# Shaping a nanobody against ribonuclease VapC

A phenylalanine lies among leucines and valines on a largely helical surface of ribonuclease VapC from Rhizobiaceae, in a site that also offers acidic and basic side chains. This protein is the target, and the binder is a nanobody. Every verdict on binding here comes from evaluating predicted structures, so structures and outcomes alike are computed, not measured.

Target sequence, possibly one domain of the protein: MIILDTNVVSEPLRKMPSERVLAWLDAQPAEALYLTTITAAEILSGMAIMPDGRRKDTLREALEHLLSTVFRGRILPFDMQAAREFAVISQKAREKGAGVGLADAQIAAIAVATGFSVATRDVTPFTASGLHVINPWTA

Starting nanobody: EVQLVESGGGLVQAGGSLGLSCSASGLIFGISMMGWYRQAPGKQREFVARITPLGDTNYADTVKGRFTISRDNAKNTVYLQMNSLKPEDTAVYYCSSRELFLRSYWGQGTLVTVSS

Structure prediction before any mutation:
């Protein structure tokens, strides 16, 4: 079971997606891929601030399909177990003086709480938490 | 359920032009990224061109400036106009589609042969 970080989820929506990432996504069983509510919030917020127009409307339709159909039942919440793991991750990052983005720490916390792997372009925040991490750009 | 049907392949002399089309069904075309890939004998399939739902395009370096991808959302069809063809462009050309993070779907391919 693999949690897709926001940068992986966003890749097929970019103007010039990496062929390697697209091939990696094609090789995975669809049932093994998960999102988080943290990633959902990030992609919905990114869409919401776009200028009104056809591009925004097309993205809205695509994101509604993604969240309601494609990943139905496979969007992991930031729940109380994740909140406890987040506290541990944040405390360890503070001790080392490491800056970890809020969203990355929250996704890492969900991954630790579920025991799932993480797919991401930026592996450093997640490997620091002892997670199994996959970089689709190099895998 | 998803069906991609290529047409327009054939034999053409070097320096010539050829237009390919691909009709799509069984998918939500308006949110699908459409593309063309090709496979020459004994080679791996390679990317040729891609077009997003909004018409943003990108091309492999080997075809940039010679090939043009376009789409007609009203007809659920994607096109590849190939100009200044070279013998190295000889391949089976495959239409591809991707609805978001769903797996890619592929047509059966159409053969393009460029004679010197």
């Amino acid at each position: 079971m693999i949690i897709l970080d926001t940068n992986v989820v966003s890749e097929p929506l970019r103007k010039m997606p990496s062929e390697r990432v697209l091939a990696w996504l094609d090789a995975q069983p669809a049932e093994a891929l998960y999102l988080t509510t943290i990633t959902a919030a990030e992609i919905l917020s990114g869409m919401a601030i776009m200028p009104d127009g056809r591009r925004k409307d097309t993205l809205r339709e695509a994101l509604e399909h993604l969240l309601s159909t494609v990943f139905r039942g496979r969007i992991l919440p930031f729940d109380m177990q994740a909140a406890r793991e987040f506290a541990v991750i944040s405390q360890k990052a503070r001790e080392k003086g490491a800056g970890v983005g809020l969203a990355d720490a929250q996704i890492a916390a969900i991954a630790v709480a579920t025991g799932f792997s993480v797919a991401t372009r930026d592996v450093t925040p997640f490997t620091a938490s002892g997670l199994h991490v996959i970089n689709p750009w190099t895998a | 359920e998803v069906q991609l049907v290529e047409s327009g392949g054939g034999l053409v002399q070097a320096g010539g032009s050829l237009g390919l089309s691909c009709s799509a069904s069984g998918l939500i075309f308006g949110i699908s990224m459409m593309g063309w890939y090709r496979q020459a004998p004994g080679k791996q399939r390679e990317f040729v061109a891609r077009i997003t739902p909004l018409g943003d395009t990108n091309y492999a370096d080997t075809v940039k400036g010679r090939f043009t991808i376009s789409r007609d959302n009203a007809k659920n069809t994607v096109y590849l106009q190939m100009n200044s063809l070279k013998p190295e462009d000889t391949a089976v050309y495959y239409c591809s589609s991707r609805e978001l993070f769903l797996r890619s779907y592929w047509g059966q391919g159409t053969l393009v042969t460029v004679s010197s």

Residues are numbered sequentially along each chain, without an antibody numbering scheme. All mutations are in the nanobody, whose binding loops are CDR1, CDR2 and CDR3. Each mutant is made from, and compared with, the best design so far, initially the starting nanobody.

## The loops along the target's R55 to L66 stretch

What does L54Y do in CDR2, where leucine rests against the target's R55 and T58?

Result: Predicted binding is essentially unchanged, and the mutation is not kept. Tyrosine meets the same residues, so its ring and hydroxyl seem to find nothing extra.

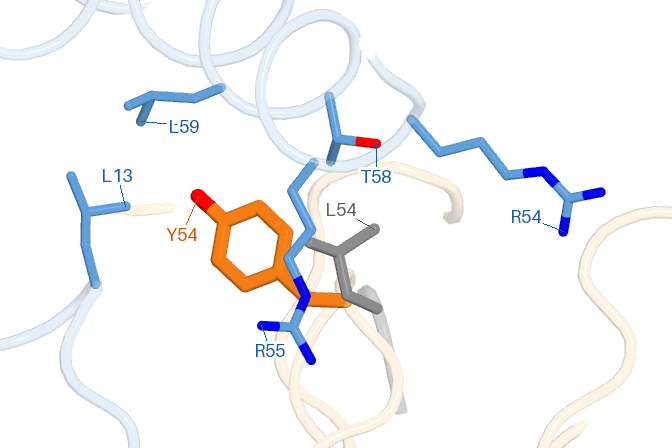
L54Y, with the old side chain in gray, the new one in orange, and target residues including R55 and T58 in blue. These views use one predicted model apiece and draw its polar contacts as dashes; the description keeps to bonds found in a majority of the models.

How does L100M fare, replacing a CDR3 leucine that touches the target's A62, H65 and L66?

Result: The mutant is predicted to bind about as well, and leucine stays. Methionine keeps A62 but trades H65 and L66 for the target's L13, apparently an even exchange. Among other shifts, the binder's N58 loses its hydrogen bond to the target's K15 backbone.

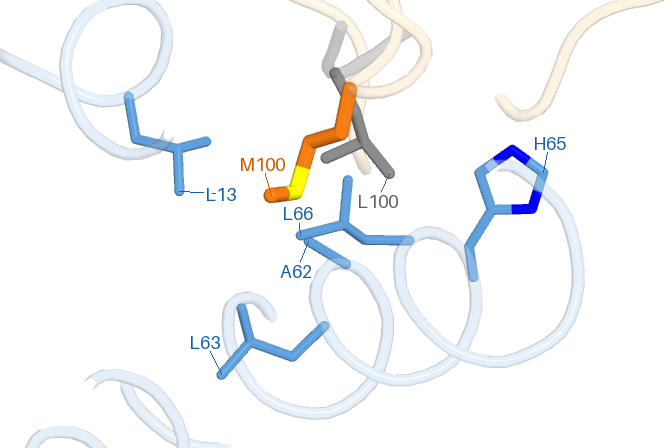
L100M, shown with target residues L13, A62, H65 and L66.

What follows from G30S in CDR1, where glycine only grazes the target's T58?

Result: The modelled interface holds level, so glycine remains. Serine donates a hydrogen bond to the target's E61, which may do little more than replace bonds both groups would make with water.

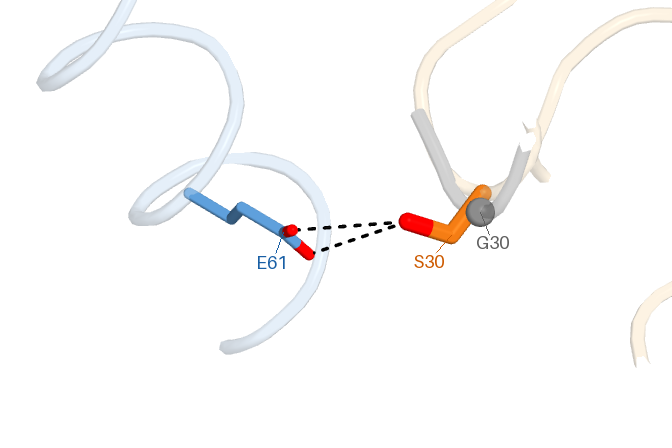
G30S beside the target's E61.

## CDR3 at D26 and the hydrophobic patch

What is the effect of R98P? This arginine forms a salt bridge with the target's D26, lies against L22 and hydrogen bonds to that leucine's backbone.

Result: Predicted binding is sharply reduced, and the mutant is discarded. Its position on the target cannot be modelled reliably, so its contacts are unknown. Proline lacks arginine's charge and hydrogen bond donors and also constrains the loop, and any of these could contribute.

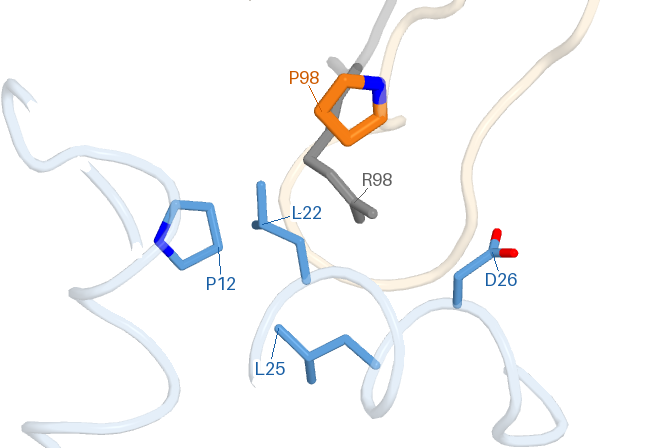
R98P, shown with target residues P12, L22, L25 and D26.

Does F101Y matter, adding a hydroxyl to a ring that sits among the target's V9, P12, L66 and F71?

Result: Predicted binding hardly moves, and the mutation is left out. Tyrosine preserves these contacts and adds a hydrogen bond to the V9 backbone. That bond may just repay the cost of putting a polar group in greasy surroundings.

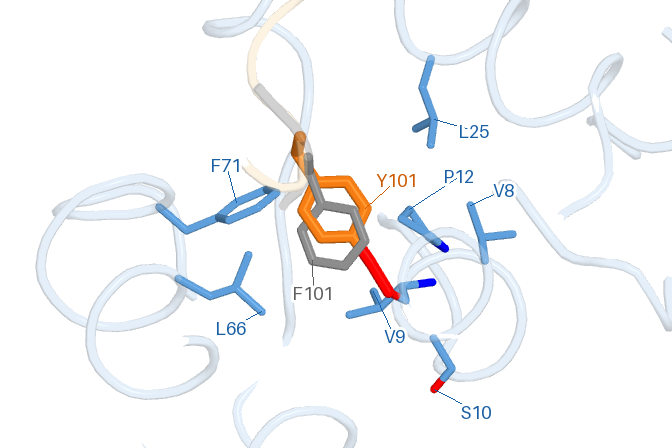
F101Y among target residues including V9, P12, L66 and F71.

What about F101R, which exchanges the same ring, with its contacts to V9, P12, L66 and F71, for a charged side chain?

Result: This mutant is predicted to bind worse and is dropped. Arginine still reaches the target's V9, P12 and F71, and touches L25 in place of L66. The likely penalty is taking a charge out of water with no acidic partner to receive it.

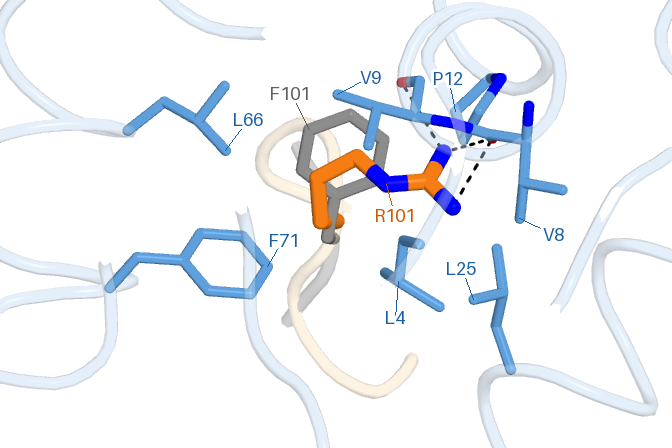
F101R among target residues including V9, P12, L25 and F71.

How does L102I play out, at a leucine that leans on the target's V70?

Result: The modelled interface is about the same, and leucine is retained. Isoleucine also touches V70, suggesting that this contact is indifferent to where the side chain branches.

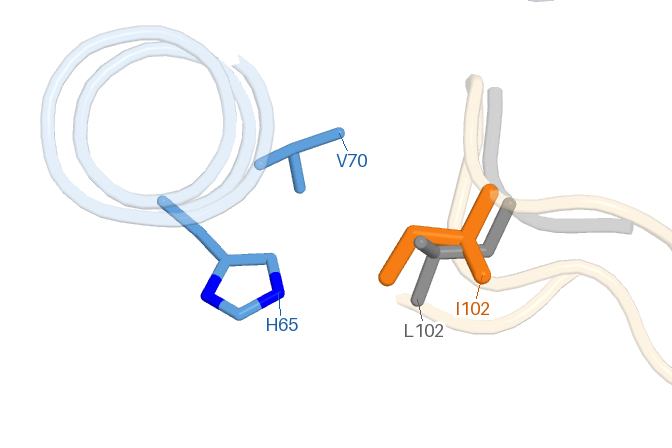
L102I beside the target's H65 and V70.

## CDR2 and the polar contacts

What happens with D56G, at a CDR2 aspartate that touches the target's K15 and forms a salt bridge with R55?

Result: The modelled interface deteriorates, so aspartate stays. Glycine loses the salt bridge and scarcely reaches K15, and the binder's N58 loses its hydrogen bond. The missing charge is a plausible cause, although glycine could also loosen the loop.

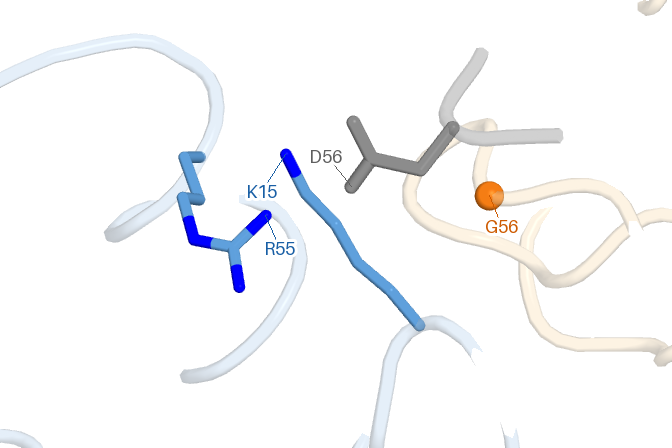
D56G beside the target's K15 and R55.

What does S104K do in CDR3, where serine hydrogen bonds to the target's D26 through both backbone and side chain?

Result: Predicted binding is roughly unchanged, and lysine is not adopted. It only brushes D26, while the binder's Y37 and R50 lose contact with the target's E19 and P17, respectively. The contacts do not explain why these losses cost so little.

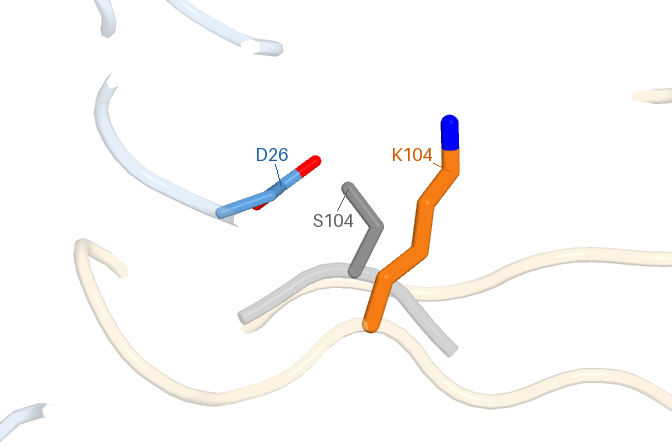
S104K beside the target's D26.

How does L54M fare, putting an unbranched side chain where leucine meets the target's R55 and T58?

Result: The mutant is predicted to bind better and becomes the best design so far. Methionine holds those contacts and also reaches the target's L13. Its flexibility probably lets it settle against nonpolar surface in a way that neither leucine nor tyrosine does.

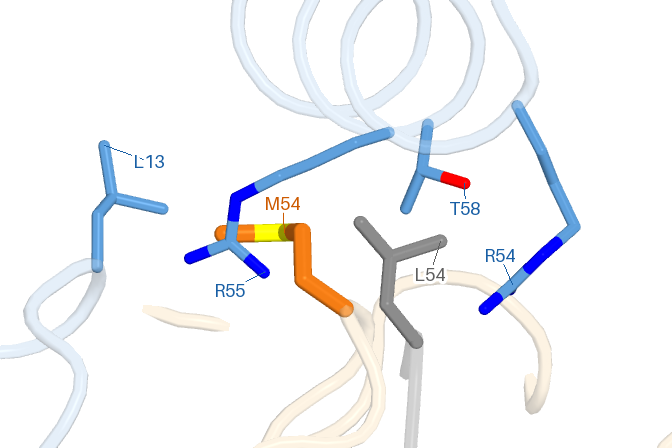
L54M, shown with target residues L13, R54, R55 and T58.

With M54 in place, what comes of N58F? This CDR2 asparagine hydrogen bonds to the backbone of the target's K15 and lies against M16.

Result: Predicted binding is reduced, and asparagine is kept. Phenylalanine touches K15 and M16 without the hydrogen bond, while the binder's M33 parts from the target's L22, and its F47 from E19. Since L100M loses the same bond at no evident cost, disturbance of neighbouring contacts by the ring may be the better explanation.

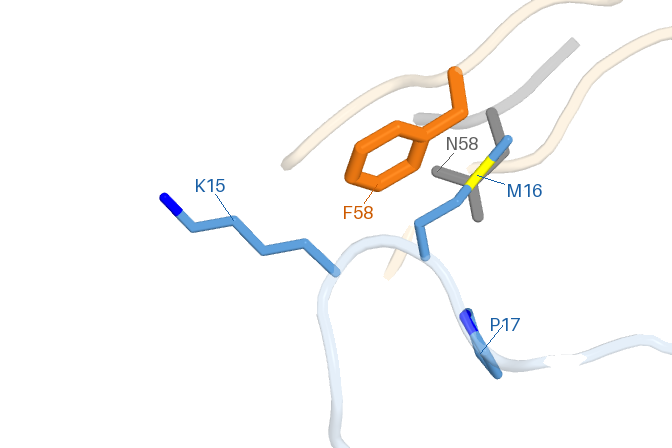
N58F beside the target's K15, M16 and P17.

## Around the target's L22 and D26

Does M33L make a difference in CDR1, where methionine contacts the target's L22?

Result: The mutant is predicted to bind much as before and is set aside. Leucine also contacts L22, and the binder's L100 picks up the target's L66. Either hydrophobic side chain seems adequate at position 33.

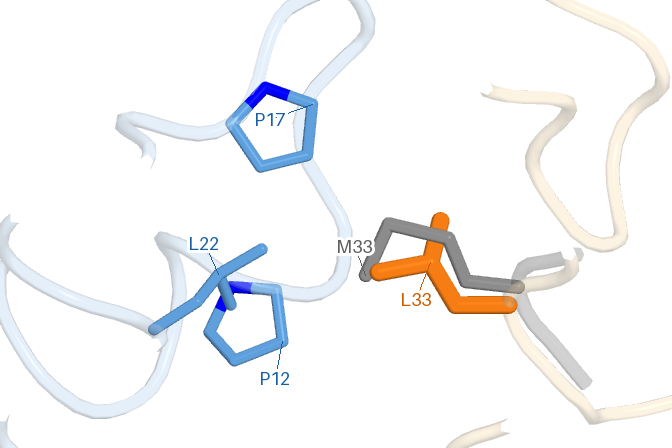
M33L, shown with target residues P12, P17 and L22.

What is the effect of S104F, which replaces the serine hydrogen bonded to the target's D26 with an aromatic ring?

Result: The modelled interface deteriorates, and serine remains. Phenylalanine lies against D26 without hydrogen bonds, and the binder's Y37 and R50 lose packing against the target's E19 and P17. S104K tolerates similar losses, so the difference may be that lysine suits an acidic neighbour and a bulky nonpolar ring does not.

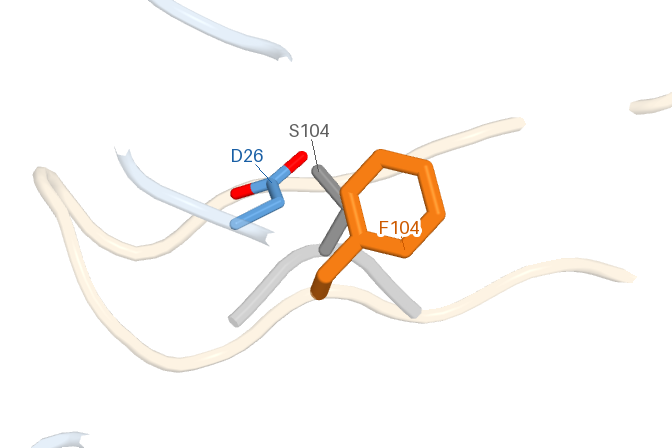
S104F beside the target's D26.

## The target's helical face and its charged flanks

What does E99F do, at a CDR3 glutamate that makes only glancing contact with the target's H65?

Result: Predicted binding stays about level, so the mutation is not carried into the next mutant. The ring lies across the target's A62, H65 and L66, and the binder's L100 and F101 gain hydrophobic contacts, while N58 loses its hydrogen bond. Added contacts alone evidently do not guarantee a predicted gain.

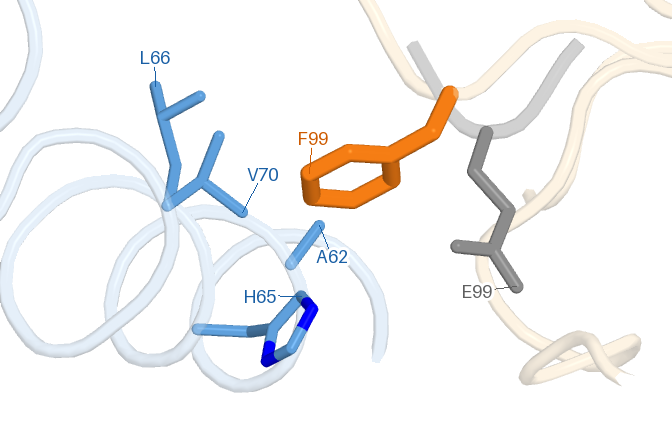
E99F, shown with target residues A62, H65, L66 and V70.

How does D56N fare, neutralizing the aspartate that touches the target's K15 and pairs with R55?

Result: It is predicted to bind worse and is rejected. Asparagine keeps the K15 contact but not the salt bridge, and new hydrophobic contacts from the binder's M54, L100 and F101 do not compensate. Because asparagine is so close to aspartate in shape, this mutant and D56G together point to the negative charge as the useful feature.

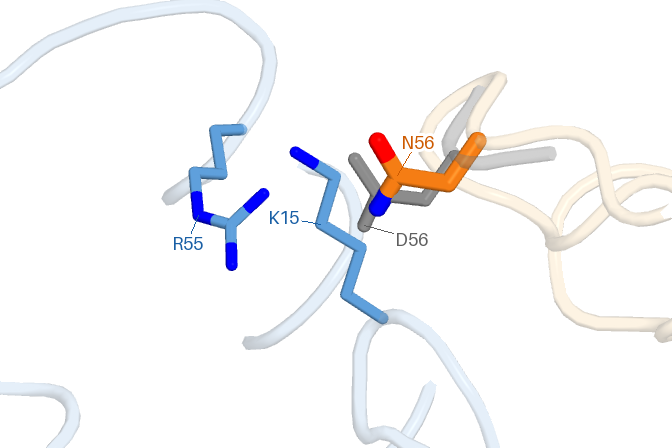
D56N beside the target's K15 and R55.

What follows from R103K, at a CDR3 arginine that skims the target's D26, Q28 and P29?

Result: There is little change in predicted binding, and arginine stays. Lysine makes closer contact with D26 but forms no salt bridge, so the two basic residues appear interchangeable here.

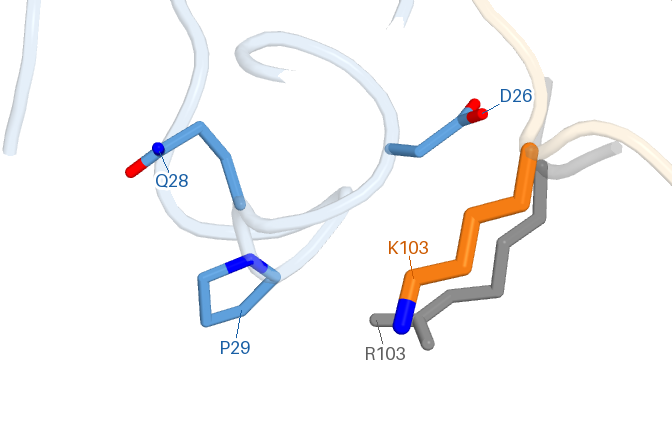
R103K, shown with target residues D26, Q28 and P29.

## The middle of CDR3

What happens with F101V, which shrinks a side chain that touches the target's P12 and L66 in the best design so far?

Result: Predicted binding is improved, making L54M+F101V the best design so far. Valine contacts the target's L25 and F71 instead, and the binder's L100 gains L66. Taken with the tyrosine and arginine mutants, this suggests that the patch prefers an uncharged side chain and accepts a ring, but that a compact one lets the loop seat better.

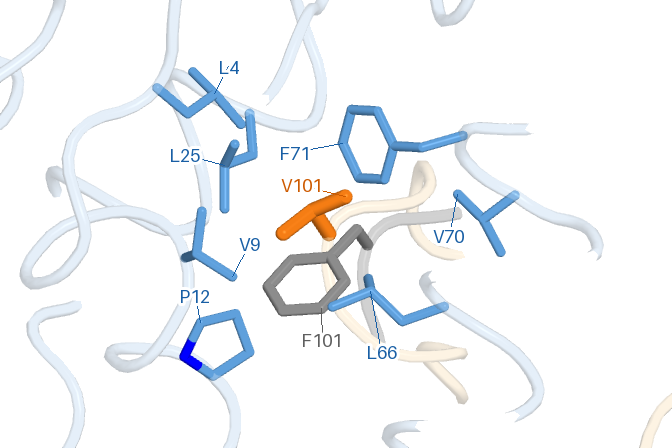
F101V among target residues including P12, L25, L66 and F71.

What does E99F do on this background, where the glutamate again only grazes the target's H65?

Result: The modelled interface improves, and the mutation is kept. Phenylalanine covers the target's A62, H65 and L66 and now V70 too. The binder's R103 gains contact with the target's D26, while M54 loses L13 and R98 loses P12. The earlier E99F mutant differs only at position 101, so the smaller valine may leave the loop room to place the new ring well.

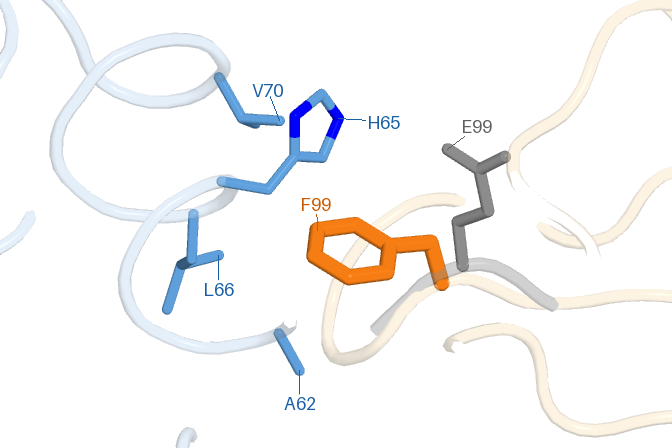
E99F beside the target's A62, H65, L66 and V70.

## The whole interface

The best design overall is L54M+E99F+F101V. It is predicted to bind far better than the starting nanobody, and its interface is modelled with confidence.

Final sequence: EVQLVESGGGLVQAGGSLGLSCSASGLIFGISMMGWYRQAPGKQREFVARITPMGDTNYADTVKGRFTISRDNAKNTVYLQMNSLKPEDTAVYYCSSRFLVLRSYWGQGTLVTVSS

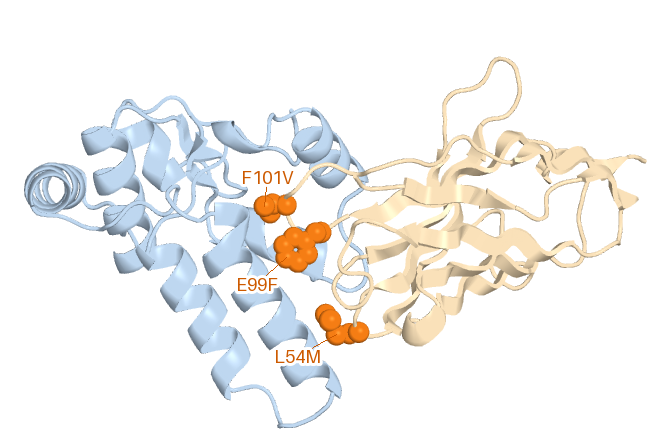
The whole final complex, with the target in pale blue, the binder in pale orange and side chains that differ from the start as orange spheres.

What does this target want from a binder? The predictions favor a hydrophobic run in CDR3. F99, L100 and L102 together cover the target's L13, A62, H65, L66 and V70, while V101 sits against L4, V9, L25 and F71 in the final model. Sizes seem to matter in combination, since the ring at 99 helps with valine at 101 but not with phenylalanine there. In CDR2, flexible methionine is preferred at 54, against the target's R55 and T58.

Around this core, the predictions favor complementary charges: arginine at 98 for the target's D26 and aspartate at 56 for its R55. The binder's Y37, F47 and R50 engage the target's E19, and its I28 and I31 meet H65, although no mutant tests these positions.

The changes to avoid, by these predictions, are proline at 98 above all, then arginine at 101, loss of the charge at 56, and phenylalanine in place of the small polar residues at 58 and 104. Conservative swaps at 33, 100, 102 and 103, and extra hydrogen bonds from 30 or 101, leave predicted binding about where it is.